The target is a bacterial EfeO-type cupredoxin-like domain-containing protein.

Target sequence: MVAVEAKGGTTTDKEPFPTATLPEGKGYELEAPNAEGRWEVSTYRWDPNQIIVNQGDEVTLEILGVNGAEHPSVIDGYDISFSVKRGQLTTVAFTADKAGVFELRCGTHQPSMVGELIVLAVS

Starting nanobody, numbered sequentially along the chain: QVQLQESGGGLVQAGGSLRLSCATSTHTDSNYIMAWFRQAPGKEREFVAVLFFRNGRTDYANSVKNRFTISRDNAKNTVYLQMNSLKPEDTAVYYCAAFKRSSGTTVGYIEPNWGQGTQVTVSS

Co-folded model of the target and the binder:
Amino acid sequence: MVAVEAKGGTTTDKEPFPTATLPEGKGYELEAPNAEGRWEVSTYRWDPNQIIVNQGDEVTLEILGVNGAEHPSVIDGYDISFSVKRGQLTTVAFTADKAGVFELRCGTHQPSMVGELIVLAVS
Amino acid sequence: QVQLQESGGGLVQAGGSLRLSCATSTHTDSNYIMAWFRQAPGKEREFVAVLFFRNGRTDYANSVKNRFTISRDNAKNTVYLQMNSLKPEDTAVYYCAAFKRSSGTTVGYIEPNWGQGTQVTVSS
């Protein structure tokens, strides 16, 4: 998976600049039109942002830092803390012994940079 | 430690194509992640593309998506970057990077092995 800033843009003659406010917090950015009328949006995210495994699986996440100098991060509910840095590979290994839905979160870029670890119960 | 040698750079007109190669000194297995980065003069090195050997997943920088393709030939220990529809903005030194997965820890941090780089110049 990668830690990225996804960006896109258009011009005011094609699409008006939004007047709605962004969600509170960090990781979503909306850049106002420049002199040529171009405006941009961006968001920090995990890609893929959902990891689906079975309960009892031995999981290794391999995370390449692409954008952002550092992403201090957690897997909530598994007591795992790590950091993802630009140009560095971070590996996170654990046994998925608790079924449920758990957040993979960057502490700096909330609410945009939240992924899900989905651990399916074995039956 | 794996050593990397890039090749295939050169001068090309805008709209043209090049294929970069990254030869590895040893066989690379499913524990490897291979990537391409580039650096233009006065700028920081930026991500271009990544290939995860374990599952074959690829990812690309937004600026090169749908124009560049990362691939490998495991028989030749070579990773490629096919660059199509080249633009002057793609002018940079292109670096191959190899990340070898470490074992034995819950959390690991791995710096890449870098190649020497190959120059790509796109003229208008």

All structures and outcomes described here are computed by a structural model and have not been verified by experiment.

The first round mutates the binder's Ile110 to Lys, in CDR3. The variant's affinity is estimated to be far lower than that of the starting design. Ile110 forms a backbone hydrogen bond with Leu89, on a target strand, and rests its side chain against the same residue. The variant cannot be placed reliably on the target, perhaps because a charged, flexible side chain suits this nonpolar contact poorly.

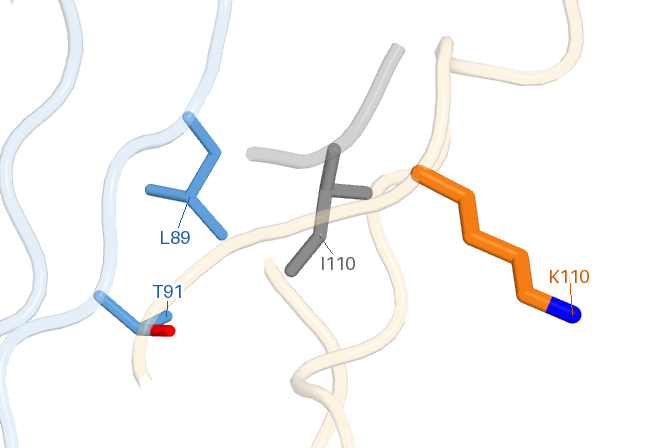
Ile110 to Lys, overlaid on the earlier pose near target Leu89 and Thr91, with the old side chain gray, the new one orange and target residues blue. Only one of the repeated predictions is pictured each time, with dashes for its possible hydrogen bonds; some don't hold up in repeat predictions, and the text doesn't count them.

The second round pairs Ser102 to Asp with Gly108 to Ala, both in CDR3, and computationally this looks like an upgrade. Ser102 has no consistent contact, whereas Asp102 grazes the target's Thr91. Ala108 keeps the backbone-to-backbone hydrogen bond to Thr91 but loses glycine's additional bond to that residue. Elsewhere, the binder's Arg54 gains a salt bridge to target Glu62. Neither mutation can be credited alone, and both carry forward in the new running best.

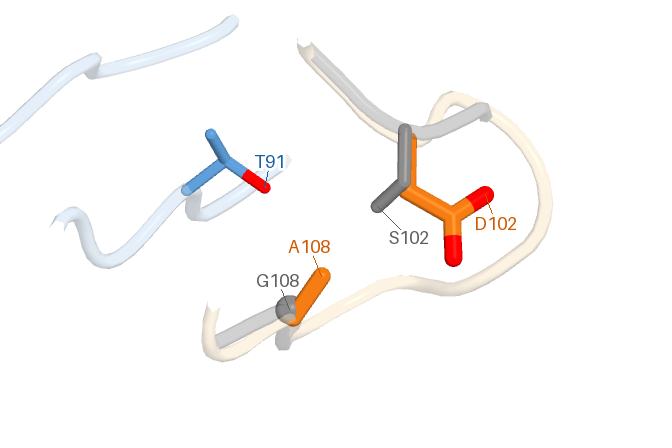
Gly108 to Ala and Ser102 to Asp, with target Thr91.

With Phe99 to Ile and Tyr109 to Phe, the binder is predicted to bind much less tightly. In CDR3, Phe99 covers the target's Leu64 and Gly87 through Leu89, while Tyr109 lies against Ser83, Gln88 and Thr90 and hydrogen-bonds to the Ser83 backbone. No dependable binding mode remains. Losing either the broad ring at 99 or the hydroxyl at 109 could be responsible.

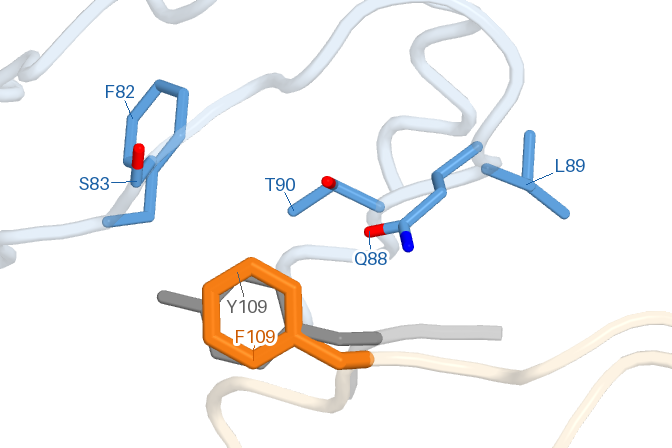
Tyr109 to Phe, with target Phe82, Ser83 and Gln88 through Thr90.

The modelled effect of Ala108 to Gly with Tyr109 to Asp is a large reduction in binding, and the complex becomes uncertain. Glycine already supports the backbone bond to target Thr91 in the starting design, so suspicion falls on Asp109, which is too short to reproduce the tyrosine's coverage of Ser83, Gln88 and Thr90.

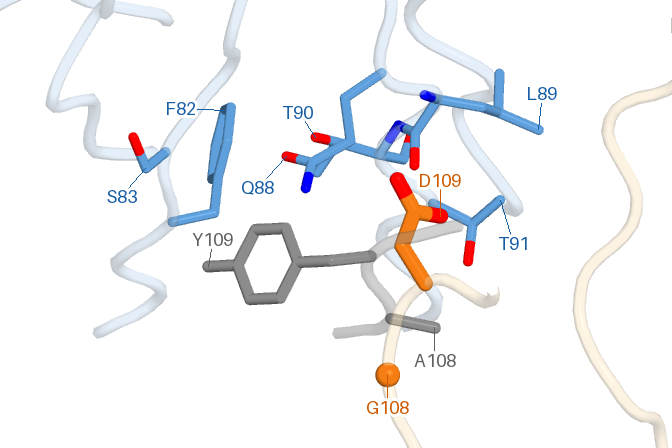
Tyr109 to Asp and Ala108 to Gly, overlaid on the earlier pose near target Ser83 and Gln88 through Thr91.

If the binder acquires Ile33 to Leu, in CDR1, and Ile110 to Leu, the complex is expected to be far less stable. Both isoleucines touch the target's Leu89, and Ile33 also meets Glu62. Although leucine is similarly hydrophobic, the variant has no reliable placement, suggesting that shape matters at one or both positions.

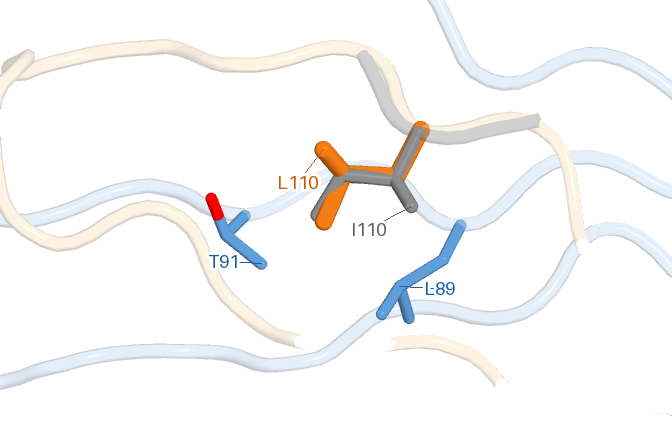
Ile110 to Leu, with target Leu89 and Thr91.

The Ile110 to His variant is predicted to bind far worse and is set aside. Isoleucine's contacts with target Leu89 give way to an uncertain arrangement. A flat, polar ring probably fits poorly here, and together with the lysine and leucine results this points to a preference for a compact, β-branched hydrophobic side chain.

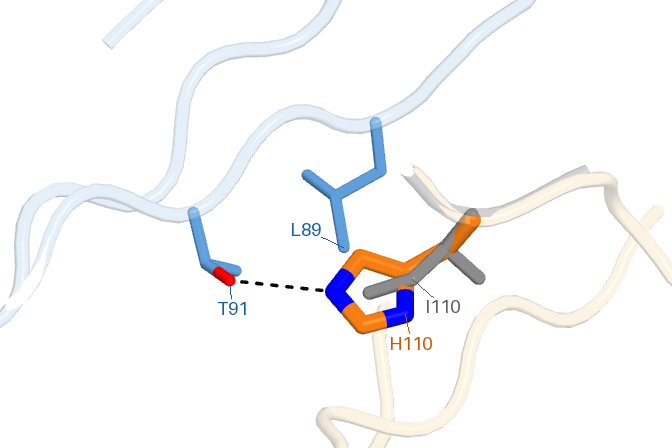
Ile110 to His, with target Leu89 and Thr91.

For Thr105 to Tyr, in CDR3, the estimated affinity is close to that of the running best. Both residues merely brush the target's Ala93, so the larger ring apparently finds nothing more to engage. Thr105 is retained.

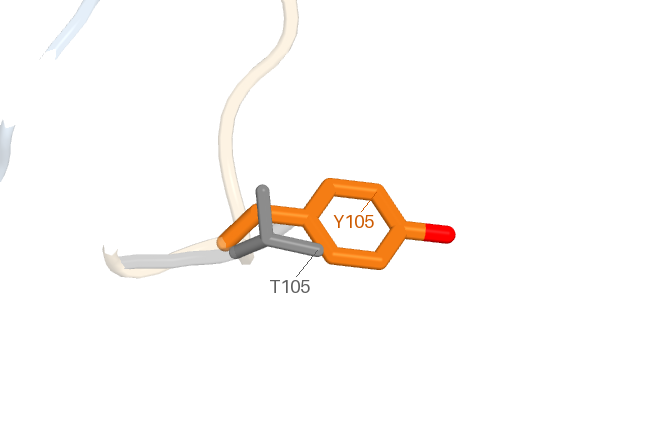
Thr105 to Tyr, with no target residue near enough to be drawn.

The eighth round combines Ile33 to Val with Asp59 to Lys, in CDR2, and computationally looks like a major downgrade. Asp59 touches the target's Val2 and sits near the like charge of Asp47. Lysine could in principle turn that repulsion into attraction, but the model finds no convincing complex. Its length may be at fault, or Val33 may cover target Glu62 and Leu89 too thinly.

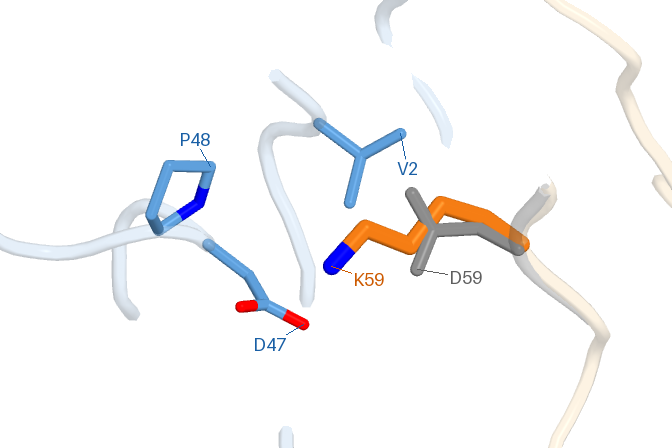
Asp59 to Lys, overlaid on the earlier pose near target Val2, Asp47 and Pro48.

With Asp59 to Phe and Phe99 to Arg, predicted binding is much weaker, and the binder's position is unresolved. The pair puts a bulky ring beside the target's Val2 and a charge on the largely nonpolar patch around Leu64 and Leu89. Either could disrupt the fit.

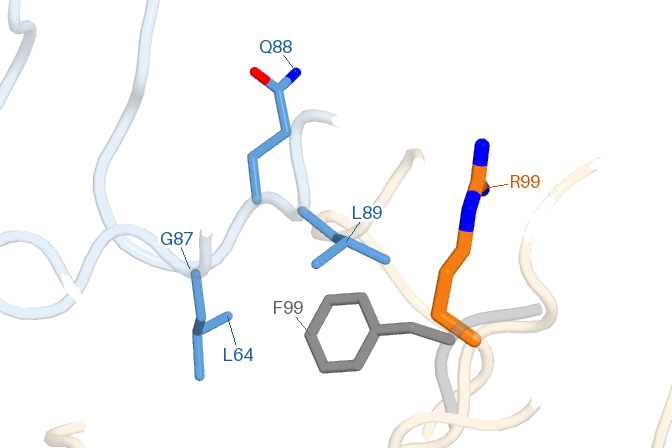
Phe99 to Arg, overlaid on the earlier pose near target Leu64 and Gly87 through Leu89.

The computed effect of Ser103 to Asp with Glu111 to Ser, both in CDR3, is a large reduction in binding. Ser103 makes no lasting contact, whereas Glu111 hydrogen-bonds to the target's Gln88. The variant lacks a trustworthy placement. Serine may be too short to reach Gln88, although a new charge next to the binder's Asp102 could also disturb the loop.

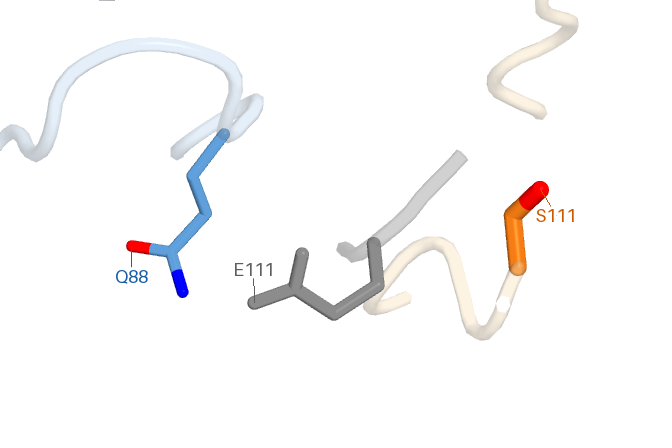
Glu111 to Ser, overlaid on the earlier pose near target Gln88.

If the binder takes Val107 to Leu, in CDR3, the complex is expected to be about as stable as before. Valine sits firmly against the target's Phe82, while leucine lightly touches Ser81, Phe82 and Thr90 through Val92. Broader but looser contact seems to be an even trade, and Val107 stays.

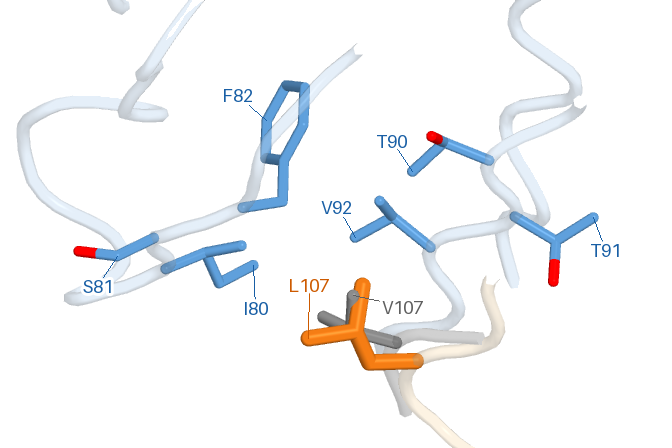
Val107 to Leu, with target Ile80 through Phe82 and Thr90 through Val92.

The variant with Ile33 to Trp and Arg57 to His, the latter in CDR2, is predicted to bind far worse, with no well-defined complex. Arg57 forms a salt bridge with the target's Asp47 and leans on Pro48. Shorter, mostly neutral histidine is unlikely to replace it, and tryptophan may crowd target Glu62 and Leu89, but the two effects cannot be separated.

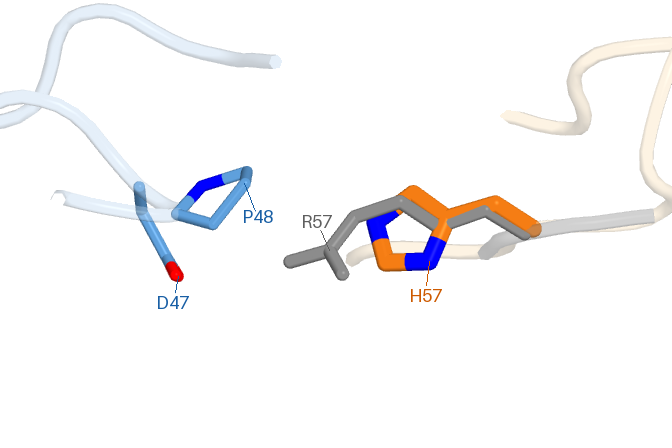
Arg57 to His, overlaid on the earlier pose near target Asp47 and Pro48.

For Asp59 to Ser, the estimated affinity is higher than that of the running best. Serine keeps the contact with the target's Val2 and removes the negative charge beside Asp47. Relief of repulsion without added bulk is the likely explanation, since lysine and phenylalanine also remove that charge yet fare badly, albeit alongside other mutations. The gain comes even though the binder's Arg54 loses its salt bridge to Glu62. Ser59 joins the running best.

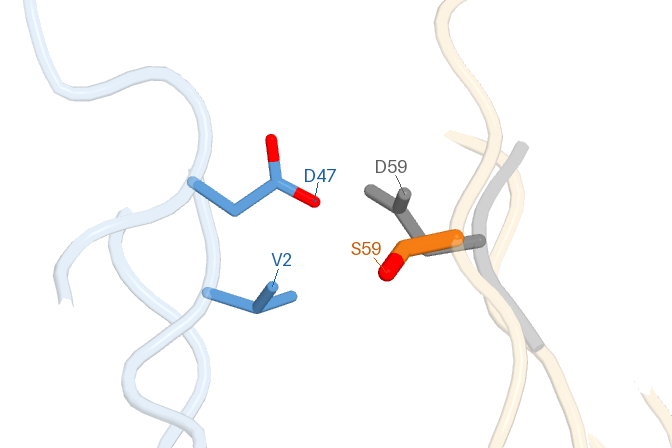
Asp59 to Ser, with target Val2 and Asp47.

Phe99 to Val with Ile110 to Pro computationally looks like a severe downgrade, leaving the binding mode in doubt. Valine offers less surface to the target's Leu64, Gln88 and Leu89. Proline lacks an amide hydrogen and restricts the backbone, which could upset the pairing with Leu89 as well as remove isoleucine's fit.

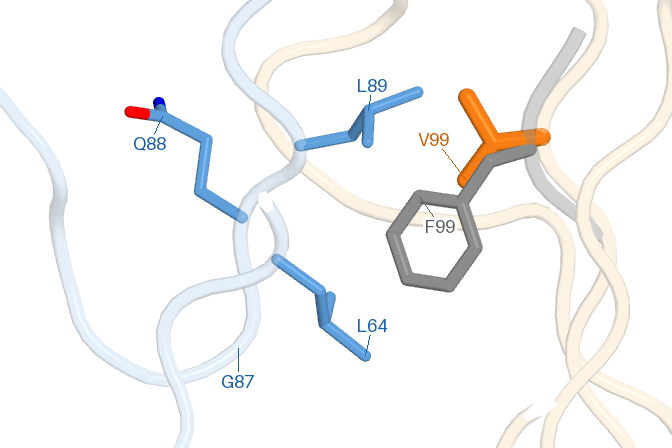
Phe99 to Val, overlaid on the earlier pose near target Leu64 and Gly87 through Leu89.

With Arg54 to Ser, in CDR2, and Arg101 to His, in CDR3, the binder is predicted to bind more tightly. Arg54 only skims the target's Glu62, whereas Ser54 hydrogen-bonds to it. Arg101 forms a salt bridge with Glu62 and touches Thr60, while His101 hydrogen-bonds to Glu62 and rests against both it and Thr91. Shorter polar side chains may fit around this carboxylate better than the two arginines, though their individual contributions are unknown. Both mutations carry forward.

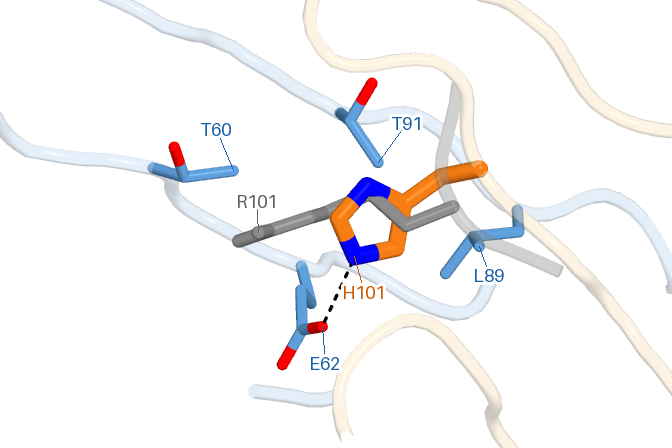
Arg101 to His, with target Thr60, Glu62, Leu89 and Thr91.

The modelled effect of Ser30 to Leu, in CDR1, with Phe52 to Arg, in CDR2, is a large reduction in binding. Leu30 loses serine's faint contact with the target's Glu62. Arg52 gains a salt bridge to Glu62 but gives up phenylalanine's packing against Met1, Val2 and Glu62. The binder also loses the Ser54 hydrogen bond and the contacts of Arg57 with Asp47 and Pro48, so the new ion pair seems poor compensation.

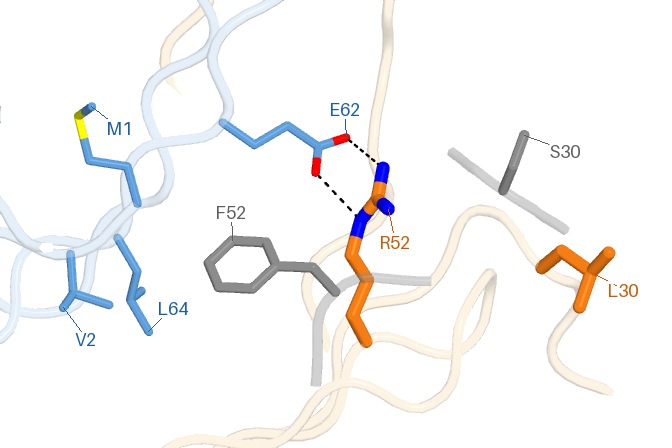
Phe52 to Arg and Ser30 to Leu, with target Met1, Val2, Glu62 and Leu64.

The best design overall carries Arg54 to Ser, Asp59 to Ser, Arg101 to His, Ser102 to Asp and Gly108 to Ala. It is predicted to bind far better than the starting nanobody, with moderate confidence in the modelled interface.

Final sequence: QVQLQESGGGLVQAGGSLRLSCATSTHTDSNYIMAWFRQAPGKEREFVAVLFFSNGRTSYANSVKNRFTISRDNAKNTVYLQMNSLKPEDTAVYYCAAFKHDSGTTVAYIEPNWGQGTQVTVSS

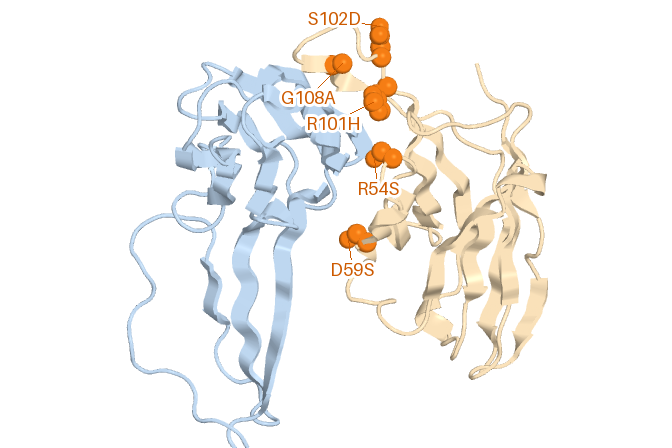
The final complex, with the target pale blue, the binder pale orange and side chains that differ from the start as orange spheres.

The predictions favor a binder whose CDR3 runs along a target strand, pairing the backbones of Thr106, Ala108 and Ile110 with the target's Ala93, Thr91 and Leu89. Around target Leu64 and Leu89 they favor closely fitting hydrophobic side chains, namely Ile110, Phe99 and Ile33, supported by Phe47 and Val50. Tyr109 offers a ring and a hydroxyl near target Ser83, and Glu111 a polar group that reaches Gln88. Of these positions, only 110 is tested alone, so the evidence for the others is less direct.

At target Glu62, the predictions favor short hydrogen-bonding partners, Ser54 and His101, with aromatic Phe52 alongside. Near target Asp47, they favor positively charged Arg57 and a small, neutral residue at 59. Binder position 105 tolerates tyrosine and 107 tolerates leucine, without predicted gain. The changes to avoid are charged or polar replacements for Ile110, a negative charge beside Asp47, and trading established packing for an extra salt bridge.